Engineer: The target is a phosphoesterase from Pirellulaceae.

Target sequence: MQVGIVSDTHGQSAFAQAAAYVLESFSVEQVLHCGDIGSTGIVEIFSKWPTHYVFGNTDDAREVLREAIEASGGFCYGTMADFELDGRRIGITHGDDAALLTRMIRSHEYALVCSGHTHQKLARQDGPTLVLNPGALFRATQHTVAIVDLQTMQHEIVGV

Starting nanobody: QVQLQESGGGSVQAGGSLKLSCAASGRLSSKYGMGWFRQAPGQDREFVATILTGDVRQYADSVKGRFTISRDNAKNTGYLQMNSLKPEDTAVYYCAAGRKSYDARTGDADYWGQGTQVTVSS

Computed backbone of the complex, before any changes:
Amino acid sequence: MQVGIVSDTHGQSAFAQAAAYVLESFSVEQVLHCGDIGSTGIVEIFSKWPTHYVFGNTDDAREVLREAIEASGGFCYGTMADFELDGRRIGITHGDDAALLTRMIRSHEYALVCSGHTHQKLARQDGPTLVLNPGALFRATQHTVAIVDLQTMQHEIVGV
Amino acid sequence: QVQLQESGGGSVQAGGSLKLSCAASGRLSSKYGMGWFRQAPGQDREFVATILTGDVRQYADSVKGRFTISRDNAKNTGYLQMNSLKPEDTAVYYCAAGRKSYDARTGDADYWGQGTQVTVSS
């Protein structure tokens, strides 16, 4: 299964739509959104996929966002997601709670830990865990998304 | 209307295995998640496992690595494979189904089974 990973959209529909076109070109089957969603317009853009959301530190209207996410058929986890997909345990947190992110990584219980917040793309291996930040779709030198093949755990960070 | 019926409960020695089944009497759409909850005497009902749309799976920390949730949509049936059973797994196990991911995890499911007893001896 190929998954698309995005973060820090901050309600910027044009950048999010460009990212959605890139994800379509990679034939992703589900999307992970690492927080700082910003608006329900972002939720609509990613509604063509089963999309997993956490909240970031700038997501204020959480009940409105949760309702939109659930109405779209997406998954809203609050501040931390922990689930299995395609035989891989996946953790998501925005990264504003650095202690939580560190605990998830150091637990070595995840195949993939995704975060955002820093607006800086990152991919590294920490024992069994791929630690990934897809970069941001707002206020970054280059806007990026990530693609992960959950069968192989191969990853790619791609410009939008 | 959908009715859920659990089966496969029973008594087993610690370290043993059981497989629970949950058959739905009506058709559940692919938008429904299915989940398992358990309740020991004098305890609150607790989340065990759920399988959501898109084959997304979640587990309580106490069962990770020991329990596996699955479903067969053609048979309208969910399963819970329970391995390496411990006395603290002793409970009535309930199947649940709901349209929202939180309903299956939080106990706000649309449909509930009657429960099946699992007893694990030391």

All structures and changes in binding here are computed predictions, not measurements.

The first swap is L52I, numbering straight along each chain. In the binder's CDR2, L52 rests against the target's F75. Can isoleucine stand in?

Analyst: Predicted binding is much weaker. I52 still meets F75, so the contacts don't explain the loss. Branching closer to the backbone may fit this spot poorly.

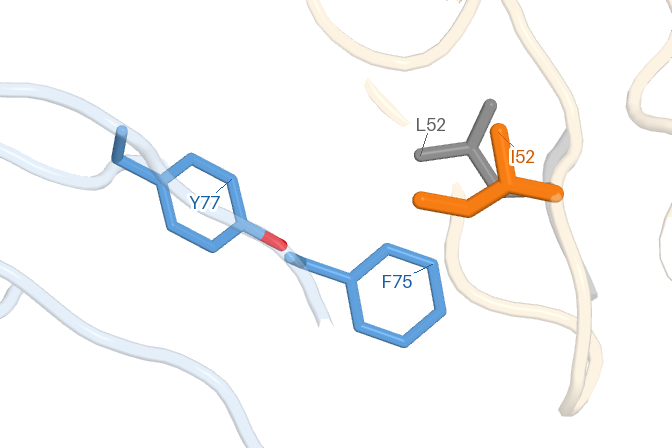
L52I beside target F75 and Y77, with the old side chain gray, the new one orange and target residues blue. These views use one predicted model apiece and draw its polar contacts as dashes; the text follows the consensus of the predictions, so the two can differ.

Engineer: What about D55F? That CDR2 aspartate only grazes the target's E84 and L85.

Analyst: The variant is predicted to bind worse, so the starting design remains the parent. Phenylalanine grazes the same residues, probably leaving a greasy ring with little to bury itself against.

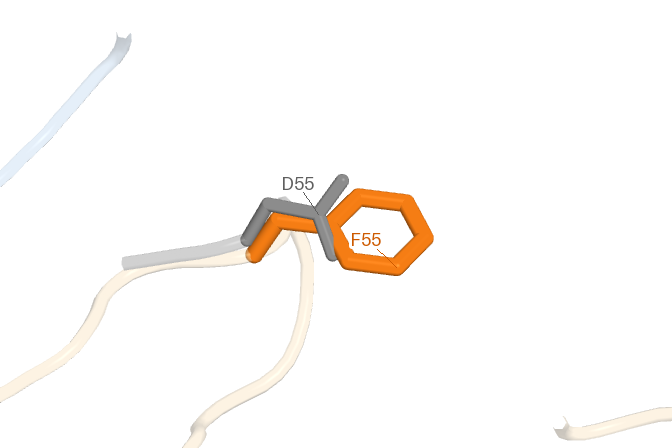
D55F, with no target residue near enough to be drawn.

Engineer: Next is T53D+D55R+G98I. In CDR2, T53 brushes target F75 and D55 brushes E84 and L85, while G98 in CDR3 has no lasting contact.

Analyst: That is a predicted gain, and it becomes the parent. D53 packs against target F75, and R55 forms a salt bridge with target E29. I98 makes no steady contact. Elsewhere, the binder's K31 and R99 gain salt bridges to target E70, while its G54 loses a backbone hydrogen bond to target Q30. Better pairing with the target's acidic residues plausibly helps, but no single swap can take the credit.

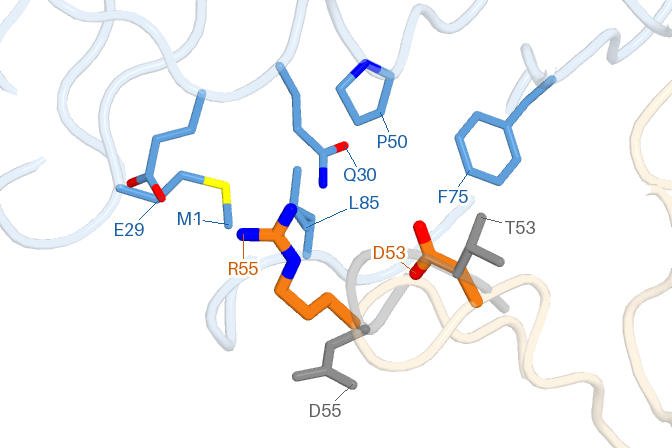
D55R and T53D with target M1, E29, Q30, P50, F75 and L85.

Engineer: In this parent, Y102 in CDR3 lies against R66 on a target helix. How does Y102R fare?

Analyst: It is predicted to boost binding and is carried forward. R102 only skims target R66 and C76, so direct contacts offer little explanation. A positive charge may suit a helix that also carries E63 and E70.

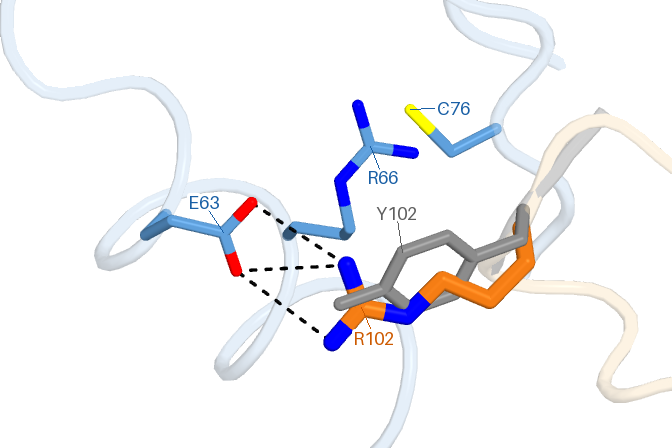
Y102R with target E63, R66 and C76.

Engineer: And K100R? This CDR3 lysine packs against target F75, hydrogen-bonds to the backbone of G73 and pairs backbone to backbone with C76.

Analyst: Predicted binding is weaker. Arginine keeps all of that and adds packing against G73, so the contacts give no clear reason. Its broader tip may be harder to accommodate.

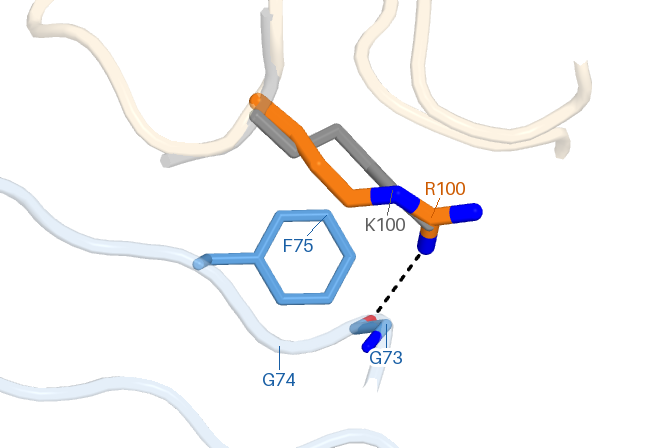
K100R with target G73, G74 and F75.

Engineer: Its neighbor S101 sits against target E70, hydrogen-bonds to it, and makes a backbone hydrogen bond with R66. What does S101M do?

Analyst: It brings a large predicted loss. Methionine touches target E70 and G73 but makes neither hydrogen bond. The binder's K31 also loses its hold on E70, and its V56 comes off F75. A long, nonpolar side chain likely disrupts the polar network around E70.

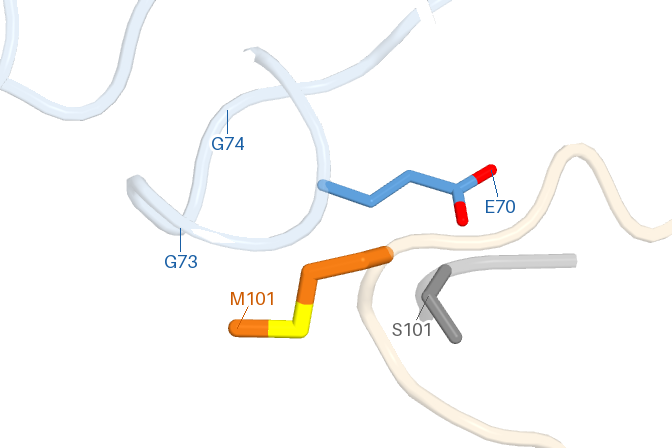
S101M with target E70, G73 and G74, the parent superimposed on the variant's pose.

Engineer: Back in CDR2, R57 shares a backbone-to-backbone hydrogen bond with E84 on a target strand. What happens with R57E?

Analyst: The variant is predicted to bind far worse, and it cannot be placed on the target with confidence. Although the parent's bond uses only backbone atoms, glutamate would bring negative charge near E84, and repulsion there is a reasonable guess.

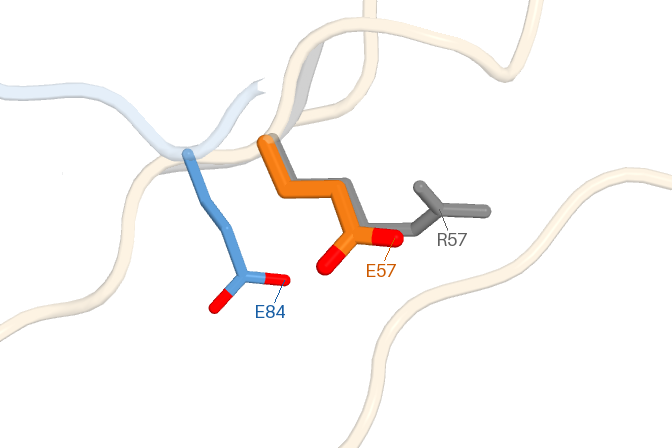
R57E with target E84, the variant superimposed on the parent's pose.

Engineer: G54, in the same loop, has no stable contact with the target in the parent. What about G54E?

Analyst: Predicted binding is stronger, making this the new parent. E54 has no stable contact either. The binder's R99 gains packing against target E70, while its K100 loses the hydrogen bond to G73. The benefit may be indirect, perhaps through loop shape, but the contacts don't settle it.

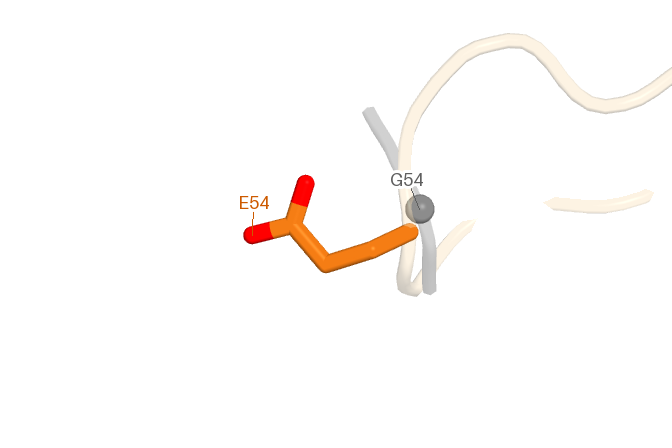
G54E, with no target residue close enough to show.

Engineer: Now S101D. The serine still has its hydrogen bonds with target R66 and E70.

Analyst: This swap is predicted to diminish binding sharply. Aspartate keeps the backbone bond with R66 but presses a negative charge against E70. Several of the parent's contacts also go: V56 with target F75, R99's packing on E70, and a salt bridge from R102 to target E63. Taken with methionine, this suggests the site needs a small, neutral hydrogen-bond donor.

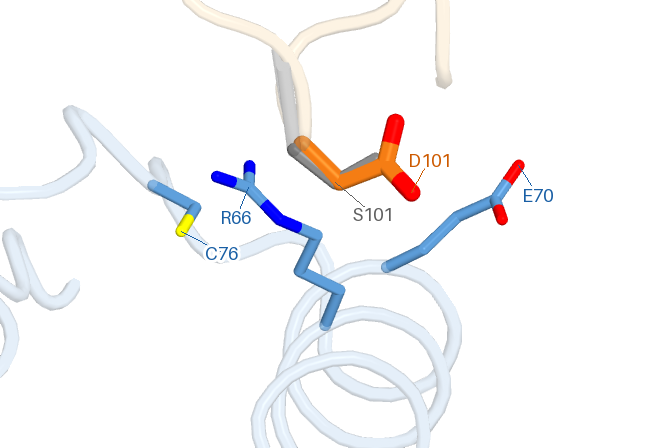
S101D with target R66, E70 and C76.

Engineer: D103 in CDR3 leans on the target's Y77. How does D103F compare?

Analyst: It is predicted to bind much worse. Phenylalanine also leans on Y77, but the binder's R105 loses its hydrogen bond to the backbone of target M80. The aspartate may help position R105, which an aromatic ring might not do.

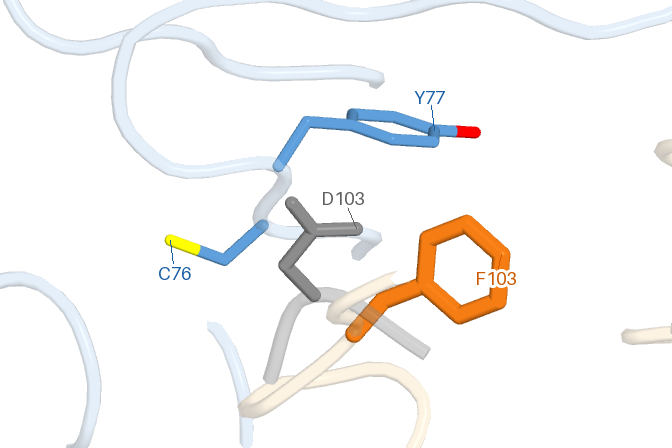
D103F with target C76 and Y77.

Engineer: And D53F, where the CDR2 aspartate packs against target F75?

Analyst: The predicted loss is large. F53 finds no lasting contact. The binder's E54 now meets target P50 and F75, and K100 regains its bond to G73. However, K31, L52 and R55 lose their packing on target E70, Y77 and M1, respectively. The bulky ring seems to rearrange the loop at its neighbors' expense.

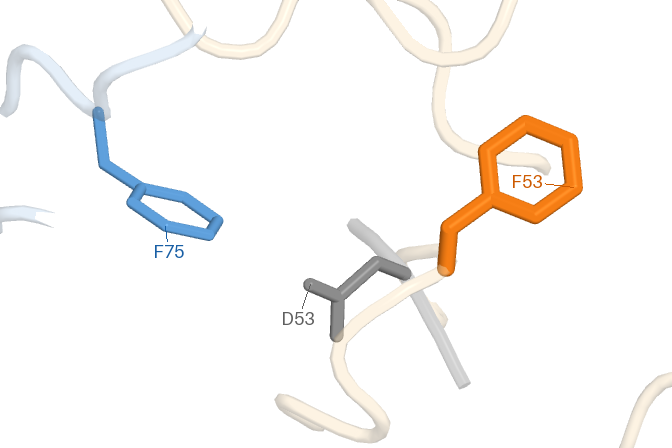
D53F with target F75.

Engineer: Consider R55M+R57Y+R105I. R55 touches target M1 and bridges to E29, R57 pairs with the backbone of E84, and R105 bonds to the backbone of M80.

Analyst: Predicted binding is far weaker, and no reliable pose emerges. Removing three arginines probably spoils the match to an acidic surface, though the effect can't be assigned to any one swap.

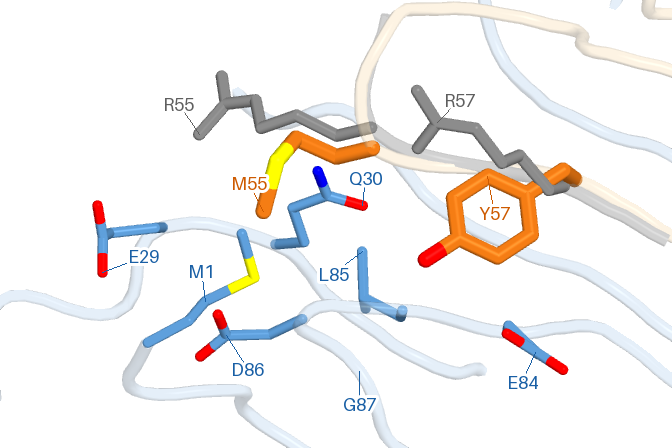
R55M and R57Y with target M1, E29, Q30, E84, L85, D86 and G87.

Engineer: What does R99E do? In the parent, this CDR3 arginine lies against target E70 and forms a salt bridge with it.

Analyst: It is predicted to diminish binding greatly. E99 puts like charges together, while the binder's K31 loses its packing on E70 and S101 loses its hydrogen bond there. Repulsion likely unsettles the whole cluster.

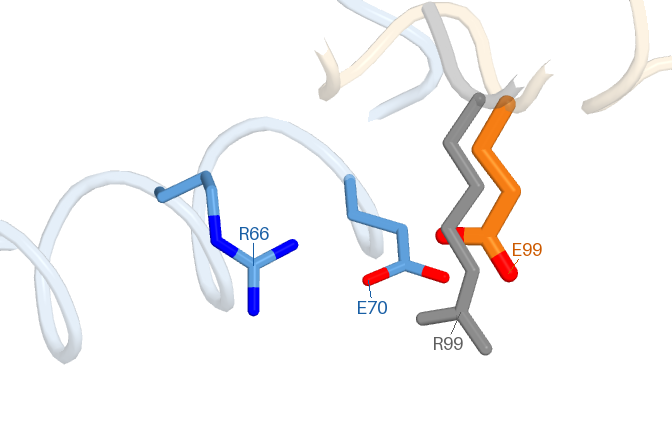
R99E with target R66 and E70.

Engineer: How about R105Y, at the CDR3 arginine that bonds to the backbone of target M80?

Analyst: That variant is predicted to bind worse. Tyrosine loses the bond and only brushes target D82. Arginine's flexible reach and hydrogen-bond donors appear better suited to that backbone.

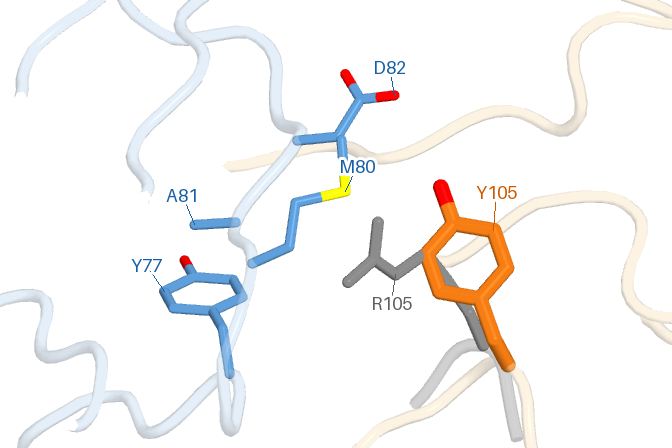
R105Y with target Y77, M80, A81 and D82.

Engineer: And D53P, again replacing the aspartate that rests on target F75?

Analyst: It gives a predicted loss. Proline hardly reaches F75. The binder's E54 gains packing on target P50 and F75 and a backbone hydrogen bond with Q30, but K31, L52 and R55 lose the same packing as with D53F. Both swaps suggest that aspartate supports a loop shape that serves the surrounding contacts.

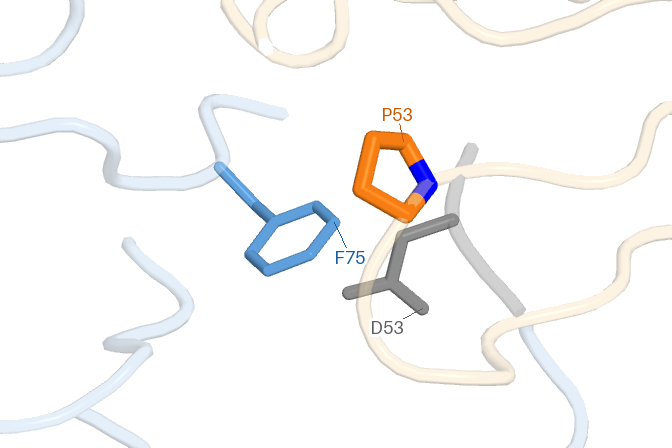
D53P with target F75.

Engineer: Which design comes out best overall?

Analyst: The one carrying T53D+G54E+D55R+G98I+Y102R. It is predicted to bind far better than the starting nanobody, and its interface is modelled with confidence.

Final sequence: QVQLQESGGGSVQAGGSLKLSCAASGRLSSKYGMGWFRQAPGQDREFVATILDERVRQYADSVKGRFTISRDNAKNTGYLQMNSLKPEDTAVYYCAAIRKSRDARTGDADYWGQGTQVTVSS

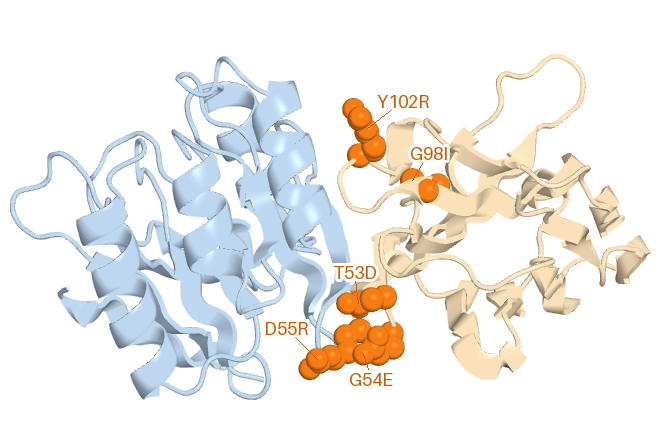
The final complex, with the target pale blue, the binder pale orange and side chains that differ from the start as orange spheres.

Engineer: So what does this target want from a binder?

Analyst: The predictions favor positive side chains facing its glutamates: binder K31 and R99 at E70, R55 at E29, and R102 at E63. Beside target E70, they favor the small, neutral hydroxyl of S101. The target's aromatic residues supply much of the packing, with binder L52, D53, V56 and K100 around F75, L52 and D103 on Y77, and V56 and Q58 on F83. Hydrogen bonds to the target's backbone complete the interface, from R57 to E84, Q58 to D82, K100 to C76 and R105 to M80. Glutamate is preferred to glycine at binder position 54, despite making no steady contact.

The predictions disfavor acids at binder positions 57, 99 and 101, methionine at 101, proline at 53, and the aromatic swaps at 53, 55, 103 and 105. Even L52I and K100R weaken predicted binding, so near F75 the exact shape of a side chain seems to matter along with its chemistry.